# Shaping a minibinder against a bacterial alpha/beta fold hydrolase

The starting design is a 67-residue minibinder with no settled way of sitting on its target, a bacterial alpha/beta fold hydrolase. All structures here are computed, and the effect of each replacement is inferred from those predictions rather than measured.

Target sequence: MTRIFLHGLDSSSKGRKAQYFHLNFAGMLTPDFTGDLENRLTRLREILPESGELIMVGSSFGGLMAAIYALEWPDRLNKLILLAPALNFPGFSAWQGRTSQVPTSLFIGRHDTVTPPGPVVAAAKAAFPTLTVSLLDDDHLLSRSFQQLDWPALLHI

Starting binder: MIKVKELKSKEALKIYLHQYPAKVEVIPVEKDGEIYLDAKVNGRPLTPEEEKKAQEFIDKQEEINEQ

Predicted structure:
């Protein structure tokens, strides 16, 4: 089982969420990503093992990366976890009409002004028919909720 | 420049611009009591068409956020 976290645009492997995963779950991948969307997707494809069970967590811009990867390879992921994913941006519109049956968990804040729940939930429902949505009393960073989520259960640990 | 109602729209503009193969810089500018975001892509300013599309995206985003 490979577990990987994809950080957001202005974050890194040293960011708060990445460090939480790195410190709490032995062997979980928290790589650094830089550059634009294509640069980051290219690096993601290079990092991932070709086979085996895979759980992917993506936050914000990393959520956009994760969703695109899941649609590019619709049978590759065993589980997709999206934290305030940037699905309301034109980069995701190019993947409209594609679907994946991967079990997907979406967590998004009611007060998120970067990735507002309405458009994001609509985009996720269209792309991932096997979807659970959690609308949280939180902001874009999930500042209140992130560490309160049952990560062992979500990550199948 | 992209006119914004709130400076926090800078995060949205940065994500919008990073979806394309480009080196992106965004600097907030205040002029005559209004807030603007001055963006450069690969060392150049946005073209008028790029600016129009980005402005439309930001306007729609901010409209959603006011609801």
């Amino acid at each position: 089982m490979t577990r990987i976290f994809l950080h957001g645009l202005d974050s890194s492997s040293k960011g708060r969420k990445a460090q939480y995963f790195h410190l709490n779950f032995a062997g979980m991948l928290t790589p650094d990503f830089t550059g634009d969307l294509e640069n980051r997707l290219t690096r993601l494809r290079e990092i991932l093992p070709e086979s085996g069970e895979l759980i992917m967590v993506g936050s914000s811009f990393g959520g956009l990366m994760a969703a695109i990867y899941a649609l590019e390879w619709p049978d590759r992921l065993n589980k997709l976890i999206l934290l305030a994913p940037a699905l309301n941006f034109p980069g995701f519109s190019a993947w409209q009409g594609r679907t994946s049956q991967v079990p997907t968990s979406l967590f998004i804040g009611r007060h998120d002004t970067v990735t507002p729940p309405g458009p994001v939930v609509a985009a996720a429902k269209a792309a991932f028919p096997t979807l659970t949505v959690s609308l949280l009393d939180d902001d874009h960073l999930l500042s209140r909720s992130f560490q309160q989520l049952d990560w062992p259960a979500l990550l199948h640990i | 420049m992209i006119k914004v109602k709130e400076l926090k729209s800078k995060e949205a503009l940065k994500i919008y611009l990073h979806q394309y193969p480009a080196k992106v810089e965004v600097i907030p500018v205040e002029k005559d009591g209004e807030i603007y975001l001055d963006a450069k892509v690969n060392g150049r300013p946005l073209t008028p068409e790029e600016e129009k599309k980005a402005q439309e995206f930001i306007d729609k985003q901010e409209e959603i956020n006011e609801q």

Each step makes one replacement in the parent, meaning the best design so far, and is judged against it.

## The first helix and the loop beyond it

Q19I, in the binder's first helix, leaves predicted binding about the same. The binder cannot be placed reliably with either glutamine or isoleucine, so there are no contacts to compare. The starting design remains the parent.

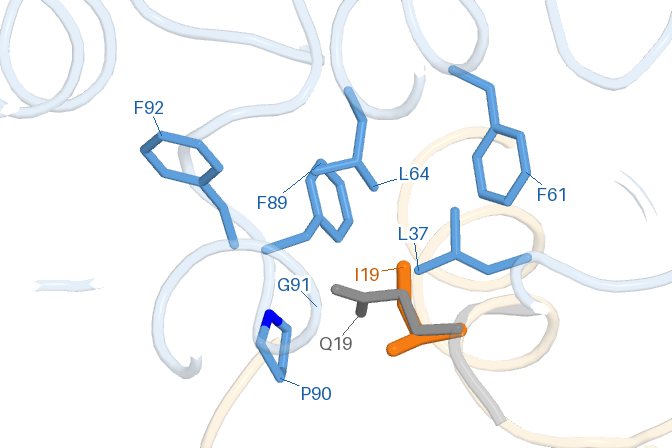
Q19I is shown with the old side chain in gray, the new one in orange and target residues, including F61, F89 and G91, in blue. Each close-up shows one of several predicted models, with close polar atoms joined by dashes; the discussion ignores those that don't recur across predictions.

A22P, in the following loop, is expected to hurt binding and is dropped. Proline restricts the backbone and may not suit this loop, but neither version docks convincingly, so contacts cannot explain the result.

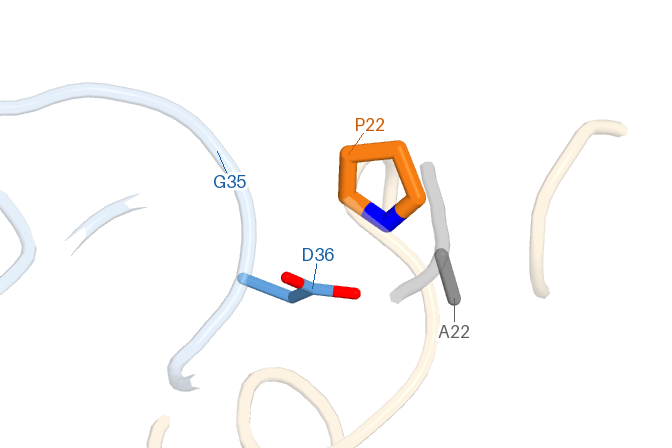
A22P is shown beside target G35 and D36, with the old binder laid onto the new pose.

A12I, in the first helix, is predicted to strengthen binding greatly. The binder now takes up a defined position, with I12 resting against target F89 and V114. The larger, branched side chain probably reaches a hydrophobic patch that alanine's methyl group cannot cover. This design becomes the parent.

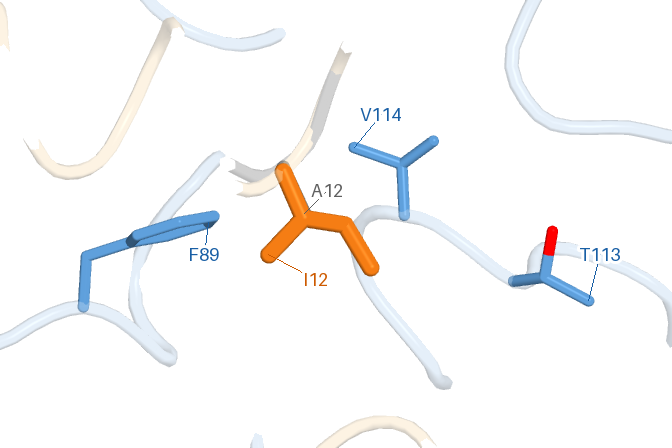
A12I is shown with target F89, T113 and V114.

## The strand outside the contact surface

With I27K, in the binder's first strand, predicted binding is stronger. Neither residue makes lasting contact with the target, and elsewhere binder Q61 loses a hydrogen bond to target N88. The contacts do not account for the gain, which may be indirect. K27 is carried forward alongside I12.

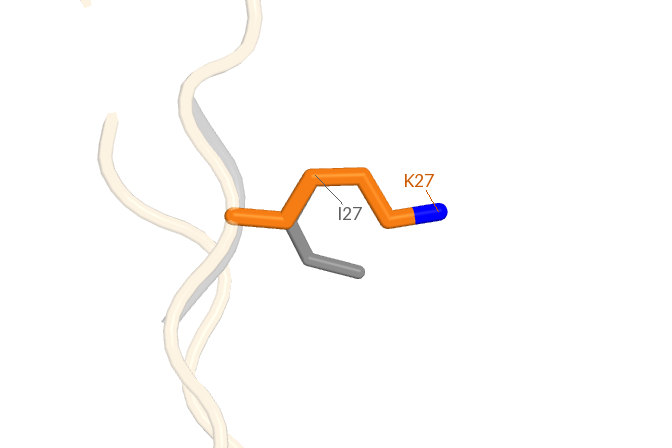
I27K is shown with no target residue close enough to draw.

## The end of the first helix and the face of the second

Q19M is predicted to weaken binding sharply. In the parent, binder Q19 lies against target F89, P90 and G91 and hydrogen bonds to the G91 backbone. Methionine has no amide to make that bond, and it contacts target F61, L64 and F89 instead. The new hydrophobic contacts apparently do not repay the loss, so Q19 stays.

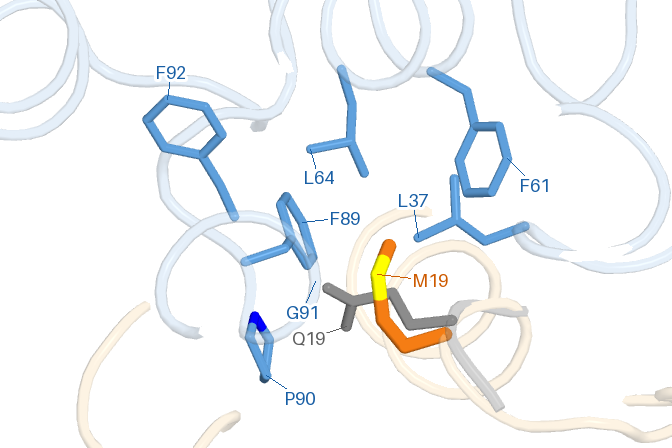
Q19M is shown among target F61, L64, F89, P90 and G91.

H18S is expected to hurt binding badly. Like histidine, serine touches target L9 and F61, and its backbone still hydrogen bonds to that of target L37. Elsewhere, binder K8 gains contact with target T113 while binder Q19 loses target F89. The smaller side chain may let the helix shift, though these modest changes hardly explain so large a drop.

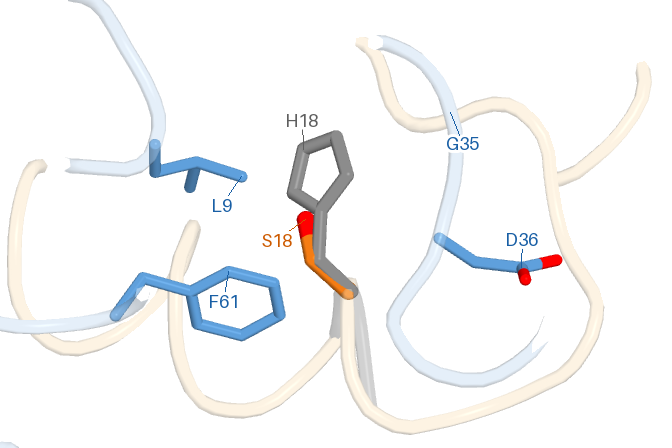
H18S is shown with target L9, G35, D36 and F61.

F57Y, in the binder's second helix, makes predicted binding much weaker. F57 sits against target F89 and P90, whereas the tyrosine variant has no dependable placement. The only addition is a hydroxyl group, which suggests that this nonpolar site lacks either the room or a hydrogen bond partner for it.

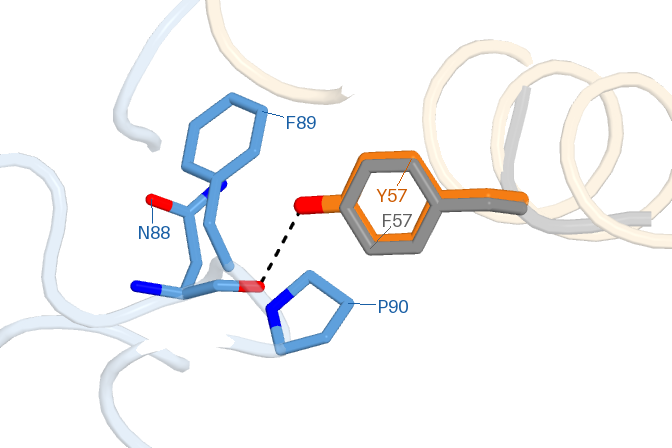
F57Y is shown next to target N88, F89 and P90.

H18I is predicted to weaken binding severely. Histidine's contacts with target L9 and F61 and the backbone bond to target L37 give way to an uncertain docking. Hydrophobic neighbors might seem to invite isoleucine, but its branched shape is probably a poor substitute for a flat, polar ring.

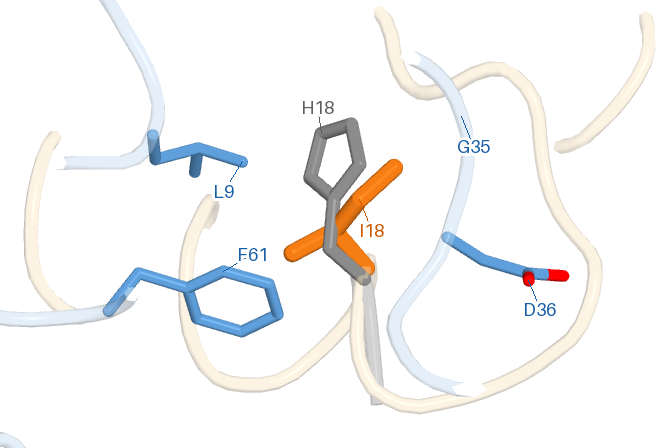
H18I is shown near target L9, G35, D36 and F61.

With Q19L, predicted binding is far weaker. Leucine still touches target P90 and G91, but it loses target F89 and the hydrogen bond to the G91 backbone. Since leucine is close to glutamine in size, the result points to the amide as the useful feature.

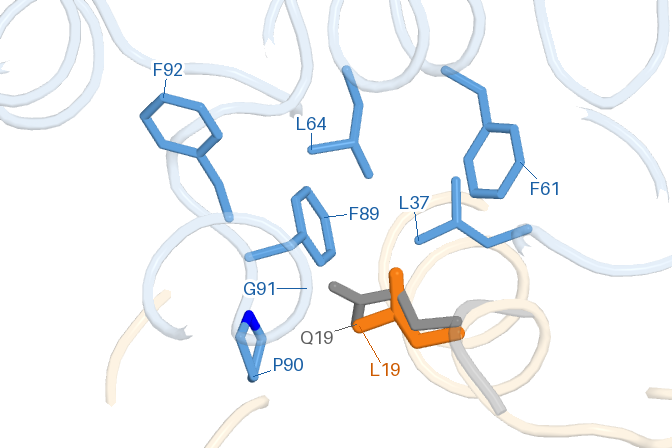
Q19L is shown with target residues including F89, P90 and G91.

Q19F is expected to hurt binding greatly. Where glutamine lies along target F89, P90 and G91, phenylalanine leaves the binder without a reliable position. Methionine, leucine and phenylalanine differ in shape, yet all fare poorly in this parent, plausibly because none can bond to the G91 backbone as the amide does.

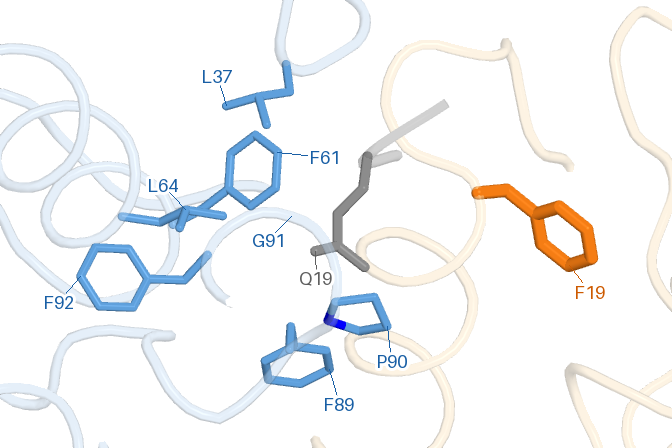
Q19F is laid onto the earlier design's pose, near target F61, L64, F89 and G91.

F57I is predicted to weaken binding by a wide margin. Isoleucine keeps the contact with target P90 but no longer reaches target F89, and binder Q19 loses its own contact with P90. Together with the tyrosine result, this suggests that the site favors an aromatic ring with no polar tip.

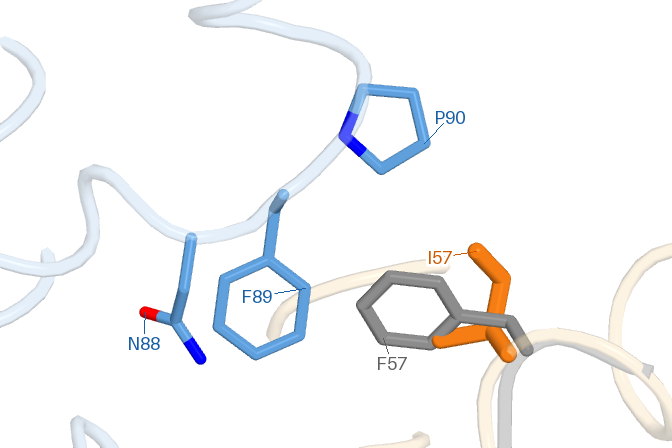
F57I is shown beside target N88, F89 and P90.

H18V gives much weaker predicted binding. Histidine's fit against target L9 and F61 is replaced by a complex with no clear arrangement. Valine is smaller than isoleucine and fares similarly, so excess bulk alone is an unlikely cause. The parent still carries only A12I/I27K.

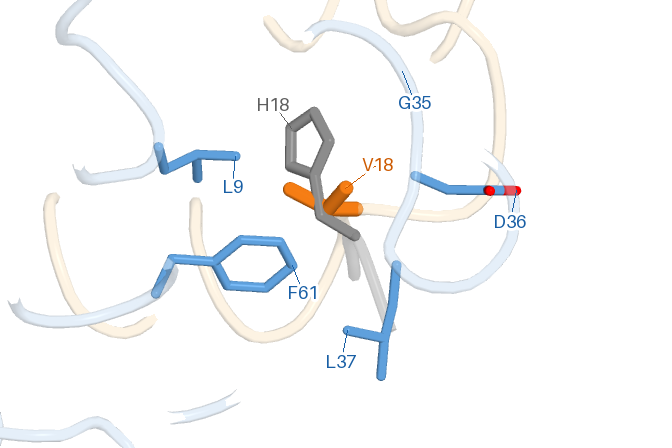
H18V is shown with target L9, D36, L37 and F61.

## The loop beside target G35 and D36

P21Y, in the loop after the first helix, is predicted to strengthen binding greatly. Proline only grazes target D36, and tyrosine only brushes G35 and D36, so the larger changes lie elsewhere. Binder I15 gains contact with target L9, and binder A22 with target G35. Binder Q19 stops packing against target F89, P90 and G91 but keeps its hydrogen bond.

Removing proline's constraint may let the loop and helix settle differently, although this step cannot separate losing proline from gaining tyrosine. Y21 joins the parent.

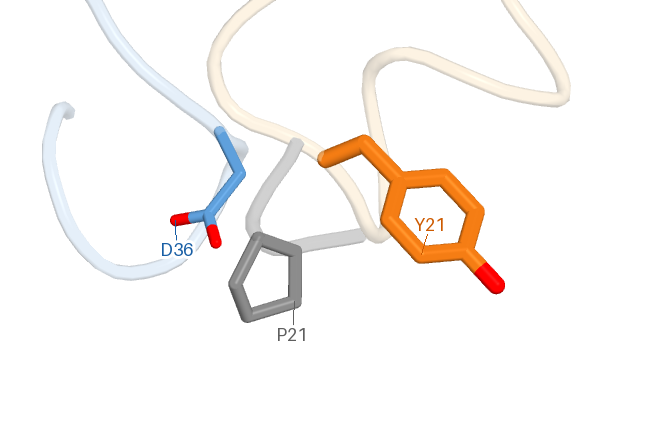
P21Y is shown near target D36, with the old binder laid onto the new pose.

## Along the face of the first helix

H18T leaves predicted binding essentially unchanged, and the parent keeps histidine. Threonine preserves the contacts with target L9 and F61 and the backbone bond to target L37. Its combination of methyl and hydroxyl groups may suit this site. However, serine, isoleucine and valine were tried before P21Y, so the tolerance could also come from the new parent.

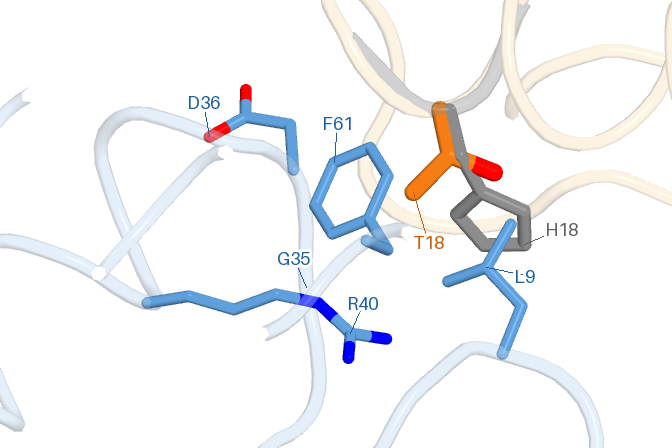
H18T is shown with target L9, G35, D36, R40 and F61.

I15N is expected to hurt binding substantially. Binder I15 nestles among target L9, F61 and F89, while asparagine loses F61. Binder I12 also loses target V114, and new contacts from binder Q19 to target F61 and binder I64 to target P116 do not compensate. A polar amide is probably costly to bury in this hydrophobic cluster.

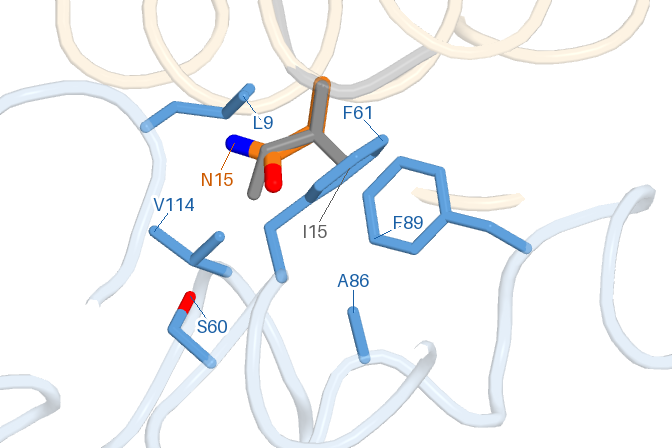
I15N is shown among target L9, F61, A86, F89 and V114.

With Y16R, predicted binding is much weaker. Binder Y16 lies against target F89 and P90, and with arginine the binder no longer docks in a definite way. A flexible, charged side chain seems a poor replacement for a ring on this nonpolar surface.

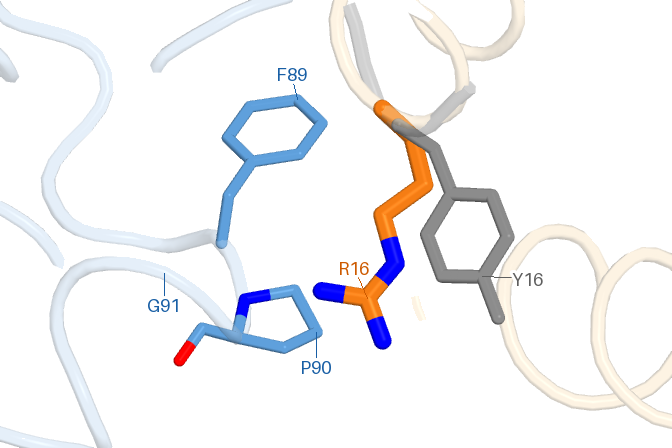
Y16R is laid onto the earlier design's pose, beside target F89, P90 and G91.

Y16D is predicted to weaken binding, though less than Y16R. Aspartate still touches target F89 but loses P90. Since either charge is unfavorable here, the shared cause is probably the loss of tyrosine's broad packing surface. The parent keeps Y16.

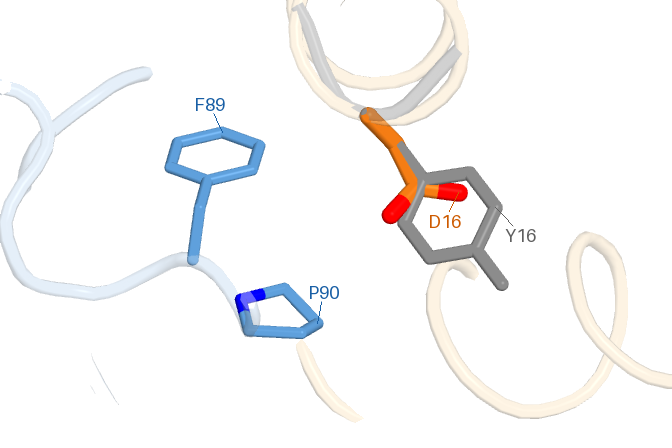
Y16D is shown with target F89 and P90.

## The interface as a whole

The best design carries A12I/I27K/P21Y. Its modelled interface is well defined, and its predicted binding is far stronger than that of the start.

Final binder: MIKVKELKSKEILKIYLHQYYAKVEVKPVEKDGEIYLDAKVNGRPLTPEEEKKAQEFIDKQEEINEQ

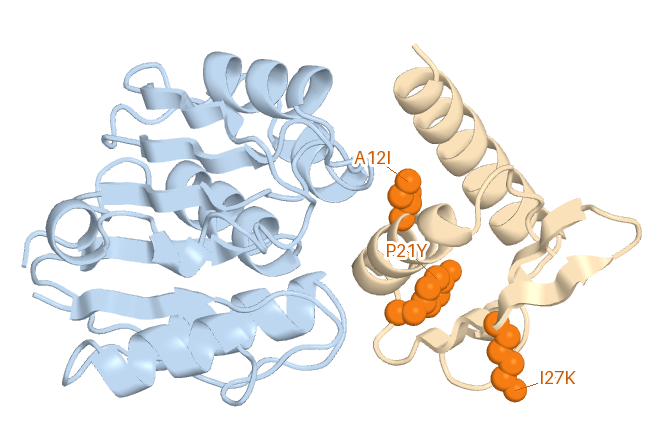
The final complex is shown with the target in pale blue, the binder in pale orange and the side chains that differ from the start as orange spheres.

The predictions favor a binder that covers the target's hydrophobic surface at L9, F61, F89, P90 and V114. The first helix does most of this, with aliphatic side chains at I12 and I15 and an aromatic ring at Y16, while the second helix adds the plain ring of F57. All of these meet target F89.

Polar contacts border that core. Binder Q19 offers its amide to the backbone of target G91, and the backbone at position 18 pairs with that of target L37, with histidine or threonine serving about equally once Y21 is present. Binder K14 forms a salt bridge with target D10, binder N65 hydrogen bonds to the backbone of target T113, and binder E11 sits near the like charge of D10, though no step tests these. Tyrosine is favored over proline at binder position 21, and lysine over isoleucine at 27, despite little or no direct contact.

On the binder, the predictions argue against a polar amide at 15, a charge at 16, serine or a purely aliphatic branch at 18, a hydrophobic substitute for Q19 once the binder is docked, proline at 22, and adding a hydroxyl to F57 or removing its ring.